Researcher: The target is a bacterial ferredoxin family protein: MSGGYYMGIPRERIPWAPTVRQEVCSGCQSCVETCPNDVLAFDEQKSHAIVVKPLVCVVLCDKCAQFCPEDAIIFPDRIEFRKQLLQLARDSRQTPSPA

The starting minibinder is: MERIRRKNEAAIDRIVEEEGGLKAFRKVHRMTFMDIMMASEMRLRREIKQALKGKGRKYKALVAQAKSKDELRSLLKDMLNSMVNAAEAVIAAN

Here is the predicted structure of the unmutated complex.
């Protein structure tokens, strides 16, 4: 288990991370170069990006998708995710997480 | 946009000699895309990205069938011009 807390919620309970649509990825590596936290890497054998550290993706950041020329990177719907996030934060105040 | 065309055209000649094949494609595609996006006005970036969509996939397939360095070089220069032309068309329309 790794990661910290966001809004009092353990990071591993927050479902924010990119998903790579491998069938449309051109392999350009713009996403790998753009992310400062090394969330994505390039798989040389399969010639597409892969997600290697989803838990260090900054919550609500989608910069890698903005700079993907093929729109191969998908994030959760922001409106629905924000509602989910608020619910998780409420639940975390009632049941403190173990460190 | 003409500065990007000139710079990346020169870089293609070097990259094809150094890398070859699919690696050369990936480098030129990434370089050209990032240059275009960073040179574009913020208000146009989404439309420009949409106009560039699919070109990487098209040229990846063409490069995979290339049989010589000369063919590879020609394909990458064609990709460069296709991308720059698409971006220029969005700018001209707005």
């Amino acid at each position: 288990m790794s990661g910290g807390y966001y809004m009092g919620i353990p990071r591993e309970r927050i479902p924010w991370a990119p998903t790579v649509r491998q069938e449309v990825c051109s392999g350009c590596q713009s996403c790998v170069e753009t992310c400062p936290n090394d969330v994505l890497a390039f798989d040389e054998q399969k010639s597409h990006a892969i997600v290697v550290k989803p838990l260090v993706c900054v919550v609500l950041c989608d910069k890698c998708a903005q700079f993907c020329p093929e729109d191969a990177i998908i994030f959760p719907d922001r409106i629905e995710f924000r509602k989910q996030l608020l619910q998780l934060a409420r639940d975390s105040r009632q049941t403190p997480s173990p460190a | 946009m003409e500065r990007i065309r000139r710079k990346n055209e020169a870089a293609i000649d070097r990259i094809v000699e150094e890398e070859g094949g699919l690696k050369a494609f990936r480098k030129v595609h990434r370089m050209t895309f990032m240059d275009i996006m960073m040179a574009s006005e913020m208000r146009l970036r989404r439309e420009i990205k949409q106009a560039l969509k699919g070109k990487g996939r098209k040229y990846k397939a063409l490069v995979a069938q290339a049989k010589s360095k000369d063919e590879l070089r020609s394909l990458l220069k064609d990709m460069l011009n296709s991308m720059v032309n698409a971006a220029e068309a969005v700018i001209a329309a707005n």

Modeller: All structures and binding outcomes here come from computation rather than measurement.

Researcher: What do the binder mutations Arg30Pro and Lys60Ile do?

Modeller: The variant ranks worse than the starting design, which remains the template. Arg30 hydrogen-bonds to the backbone of target Cys28 and forms a salt bridge with target Glu33, while Lys60 rests against target Ser26. The variant cannot be placed reliably. Proline may disturb helix 2, but the two effects are not separated.

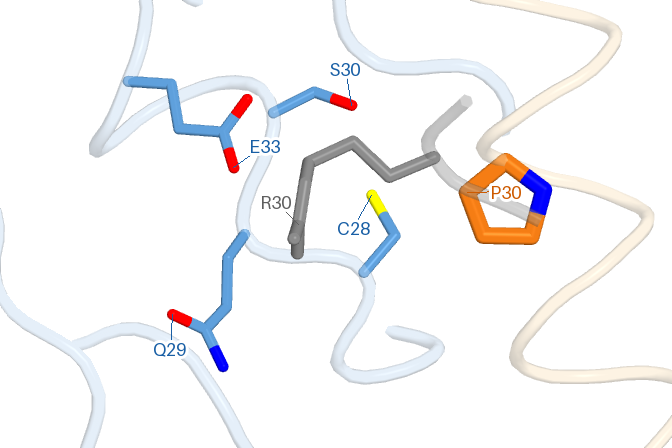
Arg30Pro beside target Cys28, Gln29, Ser30 and Glu33, with the old side chain gray, the new one orange and target residues blue. These views use one predicted model apiece and draw its polar contacts as dashes; the discussion ignores those that don't recur across predictions.

Researcher: What about Arg45Leu with Lys60Phe?

Modeller: That ranks worse too. In the template, Arg45 grazes target Phe67 and Lys60 meets target Ser26. Both charged side chains become hydrophobic, but without a dependable model of the complex, the cause stays unclear.

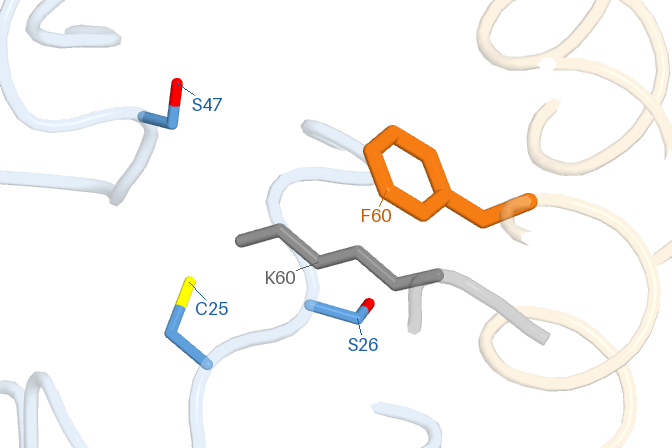
Lys60Phe near target Cys25, Ser26 and Ser47.

Researcher: And Lys55Met with Arg57Leu?

Modeller: This pair ranks better and becomes the template. Arg57 only brushes several target residues, whereas Leu57 settles against target Val24. Position 55 skims target Glu70 either way. The hydrophobic match between leucine and valine is a plausible reason, though neither mutation is tested alone.

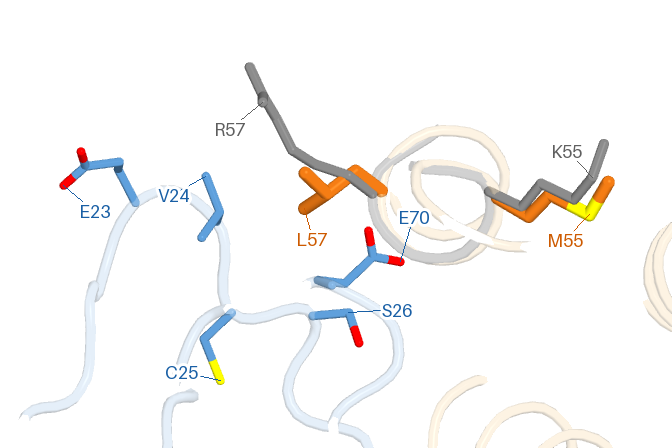
Arg57Leu and Lys55Met with target Glu23, Val24, Ser26 and Glu70.

Researcher: How does Lys49Gln fare, in helix 3?

Modeller: It ranks better and is carried forward. Lysine hydrogen-bonds to the backbone of target Ala65 and pairs with target Asp71. Glutamine gives up that salt bridge but still lies against Asp71, and bonds to the target backbone at both Ala65 and Cys68. Binder Arg46 gains a salt bridge and Gln50 a hydrogen bond to target Asp71, while binder His29 reaches target Glu70. The neutral amide, able to donate and accept hydrogen bonds, may fit this backbone while leaving the carboxylate to its neighbours.

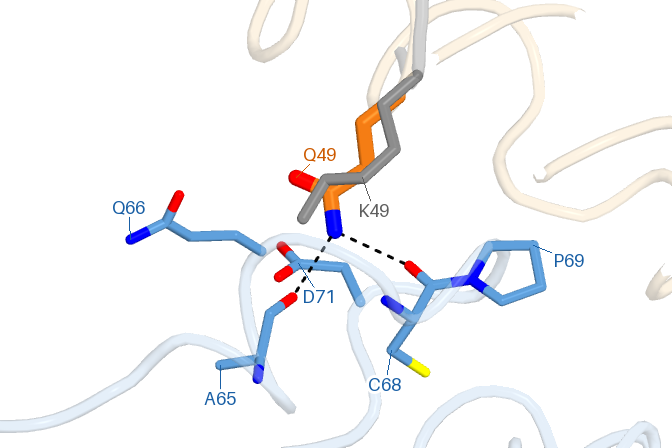
Lys49Gln among target Ala65, Gln66, Cys68 and Asp71.

Researcher: What happens with Lys23Arg and Leu72Thr?

Modeller: The ranking is about the same, so the template stays. Arg23 turns a faint contact with target Glu44 into a salt bridge, but binder Arg26 loses its hydrogen bond to target Ser47, perhaps cancelling the gain. Position 72 makes no lasting contact either way.

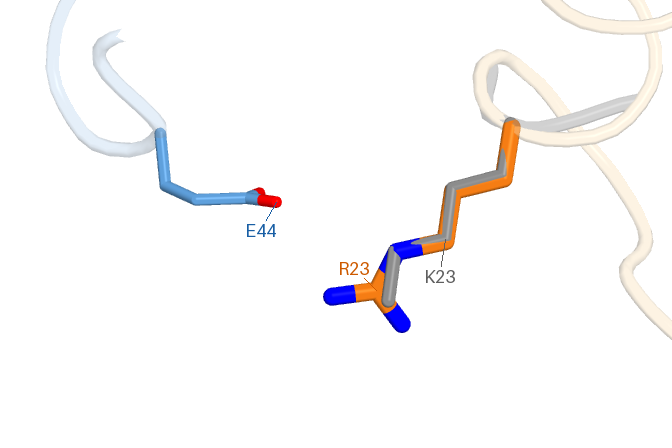
Lys23Arg beside target Glu44.

Researcher: How about Arg26Val with Lys60Leu?

Modeller: It ranks far worse. Arg26 lies against target Gly27, Cys28 and Phe42 and hydrogen-bonds to target Ser47; valine keeps only Cys28. Position 60 stays marginal, while binder Phe25 and His29 lose their hold on target Ser26, which binder Leu57 picks up. Valine is probably too short to replace arginine, although Leu60 may contribute.

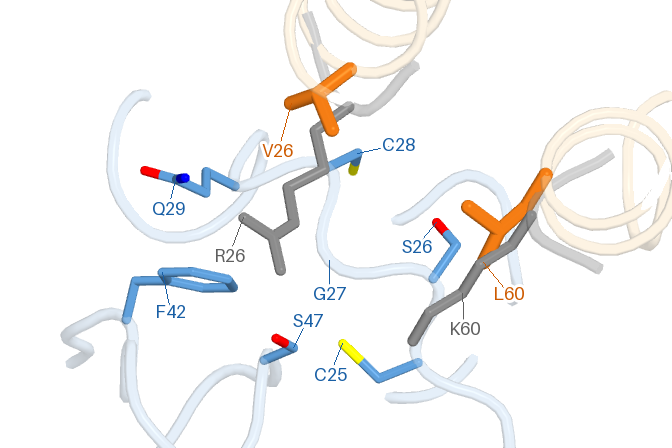
Arg26Val and Lys60Leu with target Ser26, Gly27, Cys28, Phe42 and Ser47.

Researcher: What does Gln49Met do?

Modeller: This variant ranks far worse. Methionine touches target Cys68 but cannot replace the amide's hydrogen bonds to the target backbone at Ala65 and Cys68. Binder His29 and Arg30 also lose some packing. Similar size seems insufficient without the polar group.

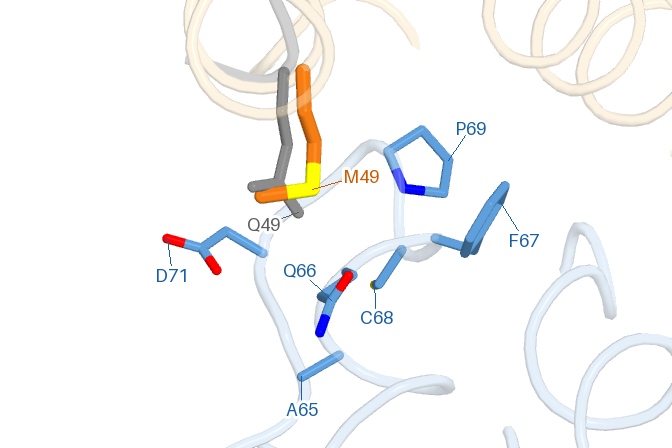
Gln49Met among target Ala65, Cys68 and Asp71.

Researcher: And Ala64Glu, in helix 4?

Modeller: It ranks about level with the template and is not kept. Neither side chain contacts the target consistently, which probably explains why the added charge matters little.

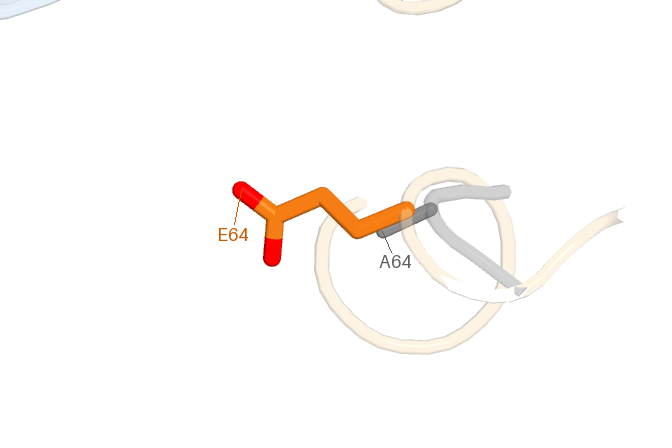
Ala64Glu, with no target residue close enough to draw.

Researcher: What comes of His29Ala with Lys53Asp?

Modeller: They rank far worse. His29 hydrogen-bonds to target Ser26 and nestles against target Cys28, Pro69 and Glu70, while Lys53, in a loop, forms a salt bridge with target Asp71. No trustworthy placement emerges for the variant. Removing the ring could hurt, as could bringing an acid toward the target's acids.

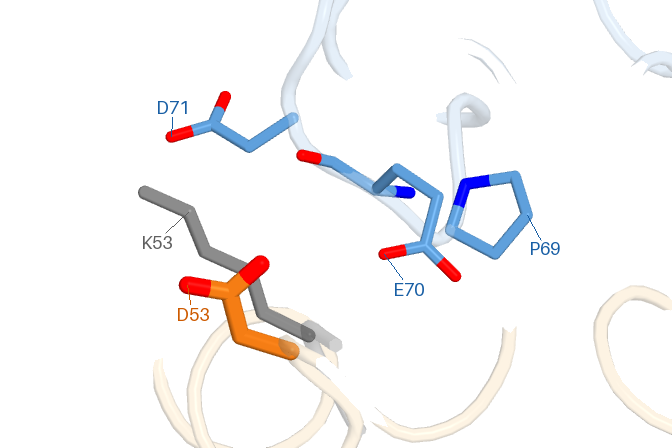
Lys53Asp, laid onto the template's pose, near target Pro69, Glu70 and Asp71.

Researcher: What about Thr32Val?

Modeller: The ranking is essentially unchanged, and threonine stays. Although position 32 belongs to helix 2, neither residue holds a contact with the target, so the hydroxyl appears dispensable.

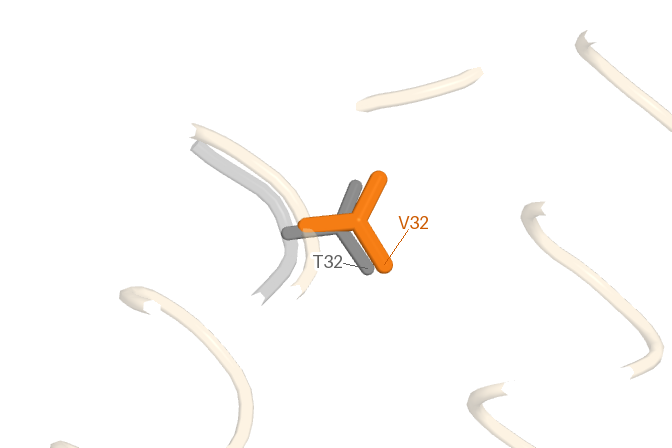
Thr32Val, with no target residue near enough to show.

Researcher: How do Arg30Tyr and Gln49Arg fare?

Modeller: Together they rank far worse. They remove Arg30's links to target Cys28 and Glu33 and the amide that bonds to target Ala65 and Cys68. The modelled complex is too uncertain to show new contacts, and either loss could be responsible.

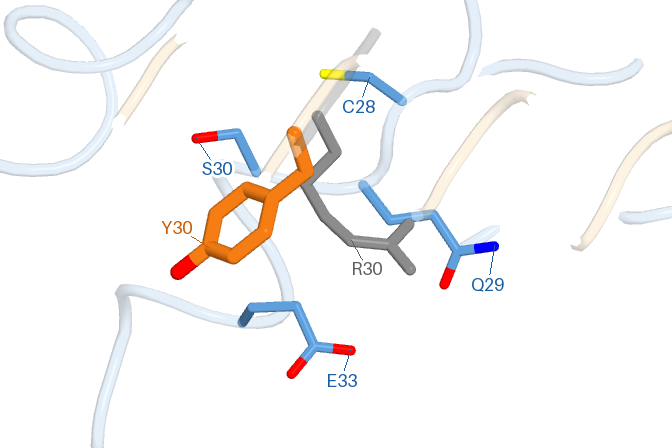
Arg30Tyr beside target Cys28, Gln29, Ser30 and Glu33.

Researcher: And Leu22Phe with Arg45Thr?

Modeller: That variant ranks worse. Position 22 loses its light touch on target Ser47, and position 45 shifts its glancing contact from target Phe67 to Gln66. Binder Met42 takes up contact with target Phe67 as binder Met37 loses it. This rearrangement may be unfavorable, but the contacts give no clear explanation.

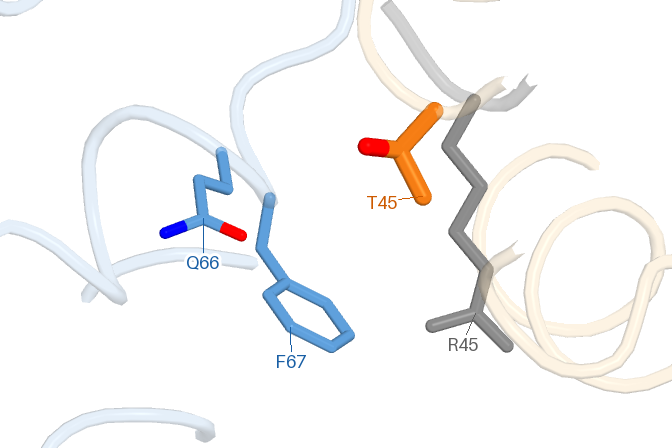
Arg45Thr near target Gln66 and Phe67.

Researcher: What does Arg30Lys do?

Modeller: It ranks far worse. Lysine keeps the salt bridge to target Glu33 and the packing against target Cys28, Ser30 and Glu33, yet loses the hydrogen bond to the Cys28 backbone. This suggests that positive charge is not enough: arginine's broad guanidinium group can serve the acid and the backbone at once.

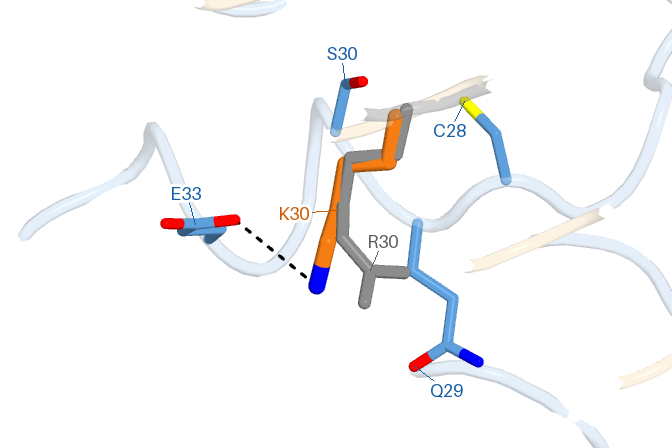
Arg30Lys with target Cys28, Gln29, Ser30 and Glu33.

Researcher: How about Leu52Val with Ser74Ala?

Modeller: The variant ranks better, and both mutations join the template. Leu52 grazes target Pro69, and valine grazes target Glu70 as well. Position 74, in helix 5, has no persistent contact before or after. These contacts do not explain the gain; alanine's preference for helices is one possible contribution.

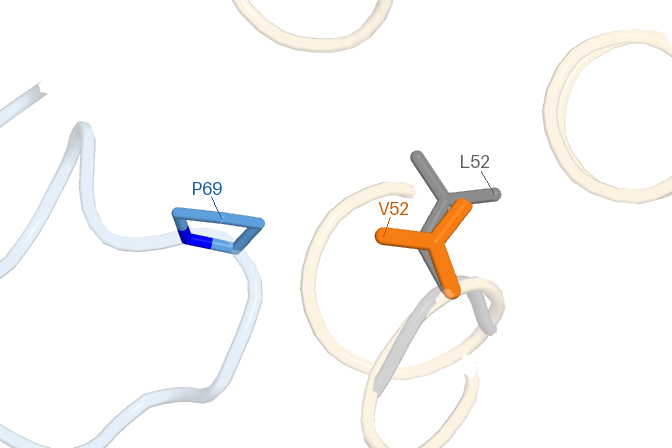
Leu52Val beside target Pro69.

Researcher: What happens with Gln49Lys and Gln50Asp?

Modeller: They rank worse. Lys49 makes a salt bridge to target Asp71 and bonds to the target backbone at Ala65 and Gln66, but no longer at Cys68. Asp50 replaces a hydrogen bond to target Asp71 with a nearby like charge. Both the lost bonds and the repulsion could matter.

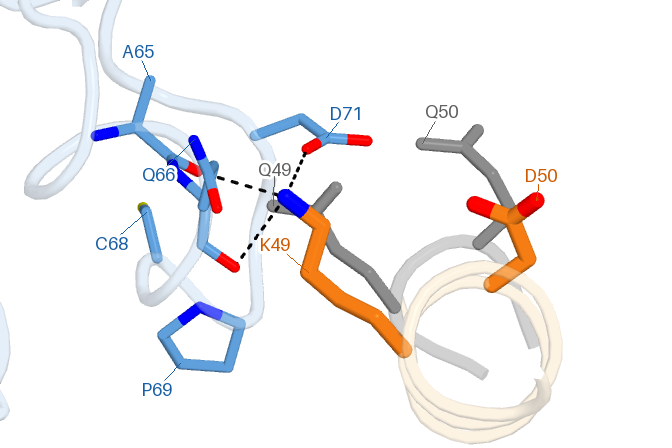
Gln49Lys and Gln50Asp among target Ala65, Gln66, Cys68 and Asp71.

Researcher: And Ser40Ala with Gln49Lys?

Modeller: This combination ranks far worse. Loop position 40 has no regular target contact in either form. Lys49 again pairs with target Asp71 and misses target Cys68, and binder Arg46 loses its own salt bridge to that aspartate. This fits a preference for glutamine, though an effect of Ala40 on the loop cannot be excluded.

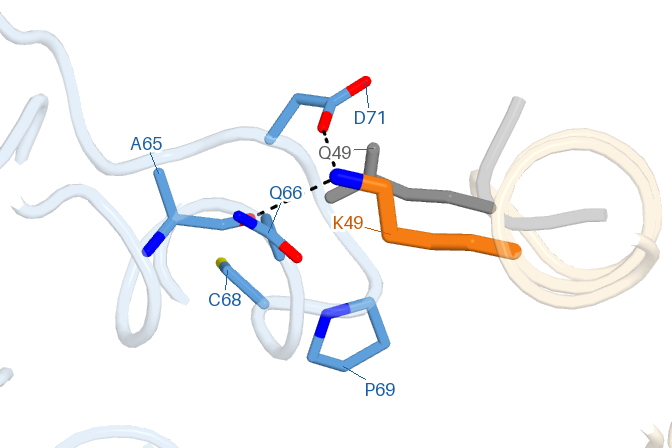
Gln49Lys near target Ala65, Cys68 and Asp71.

Researcher: What about Arg46Asp with Lys60Glu?

Modeller: The pair ranks far worse. Asp46 loses the salt bridge to target Asp71, and Glu60 only skims target Ser26. Binder His29 gains a hydrogen bond to target Glu70, but binder Met34 leaves target Phe67. Reversing both charges probably suits this acidic site poorly, though their shares are unknown.

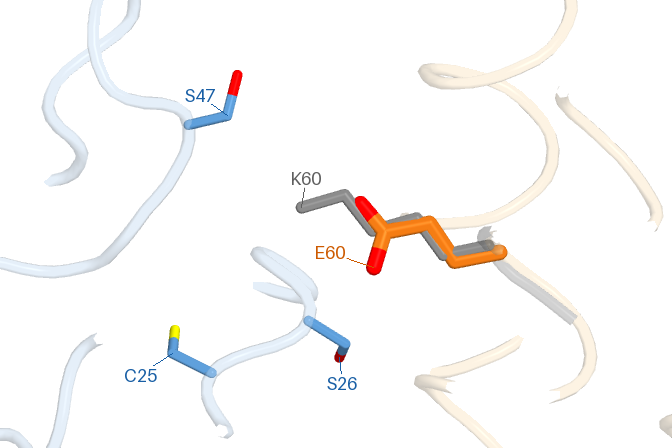
Lys60Glu near target Cys25, Ser26 and Ser47.

Researcher: How does Phe25Tyr fare?

Modeller: Tyrosine ranks worse. Both rings rest against target Ser26, so the contacts leave the difference unexplained. The added hydroxyl shows no new hydrogen bond to the target.

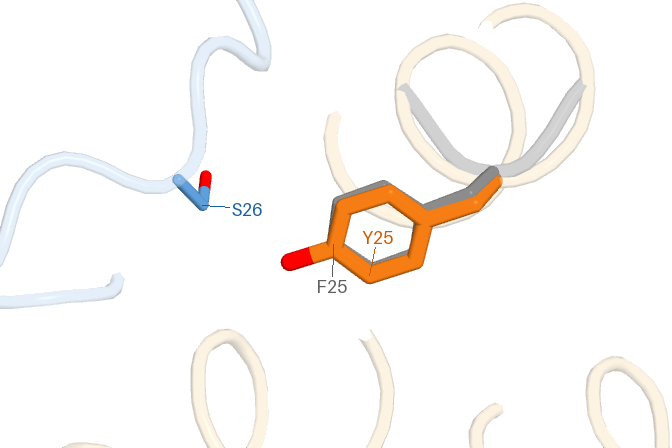
Phe25Tyr beside target Ser26.

Researcher: And Arg45Lys with Gly56Pro?

Modeller: That ranks far worse. Arg45 only brushes target Phe67, whereas the backbone of Gly56, in helix 4, hydrogen-bonds to target Glu70. The variant has no reliable bound arrangement. Proline lacks the backbone NH needed to donate such a bond, making it the likelier cause, though Lys45 may contribute.

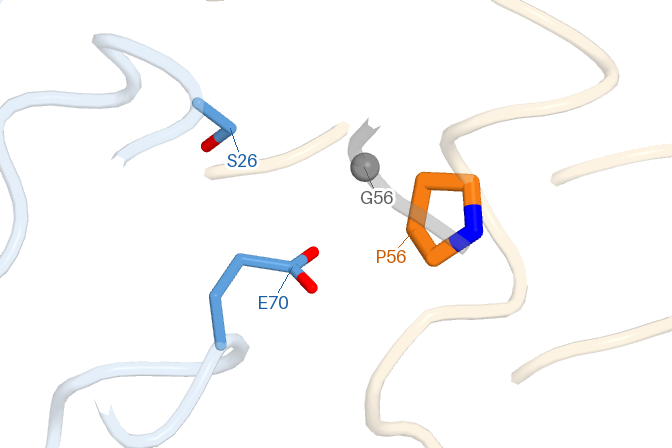
Gly56Pro near target Ser26 and Glu70.

Researcher: Which design is best overall?

Modeller: The template carrying Lys49Gln, Leu52Val, Lys55Met, Arg57Leu and Ser74Ala ranks far better than the start, and its interface is predicted with confidence. Its sequence is: MERIRRKNEAAIDRIVEEEGGLKAFRKVHRMTFMDIMMASEMRLRREIQQAVKGMGLKYKALVAQAKSKDELRALLKDMLNSMVNAAEAVIAAN

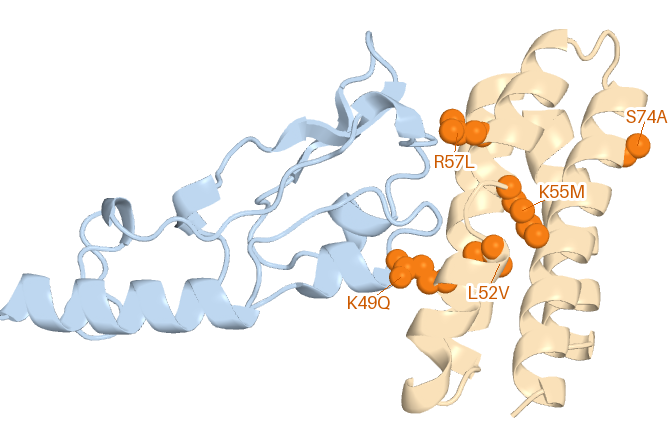
The whole final complex, with the target pale blue, the binder pale orange and side chains that differ from the start as orange spheres.

Researcher: What does this target want from a binder?

Modeller: The predictions favor side chains that hydrogen-bond to its backbone. The clearest are binder Arg30, bridging target Cys28 and Glu33, and binder Gln49, reaching target Ala65 and Cys68. Binder Arg26 and His29 add bonds to target Ser47 and Ser26, though their support comes from paired mutations.

Around target Asp71, the models favor positive or polar partners, namely binder Arg46, Gln50 and Lys53, while the backbones of binder Gly54 and Gly56 meet target Glu70. Hydrophobic residues complete the modelled interface: binder Phe33, Met34, Met37 and Met38, none varied here, surround target Phe67, binder Leu57 covers target Val24, and binder Phe25 lies on target Ser26.

The predictions argue against apparently conservative swaps in the binder: lysine at 30, methionine at 49 and tyrosine at 25. With less certainty, because the mutations come in pairs, they also disfavor positive residues at 49, short side chains at 26 and 29, proline at 30 or 56, and acids at 46, 50 or 53, facing the target's acidic loop.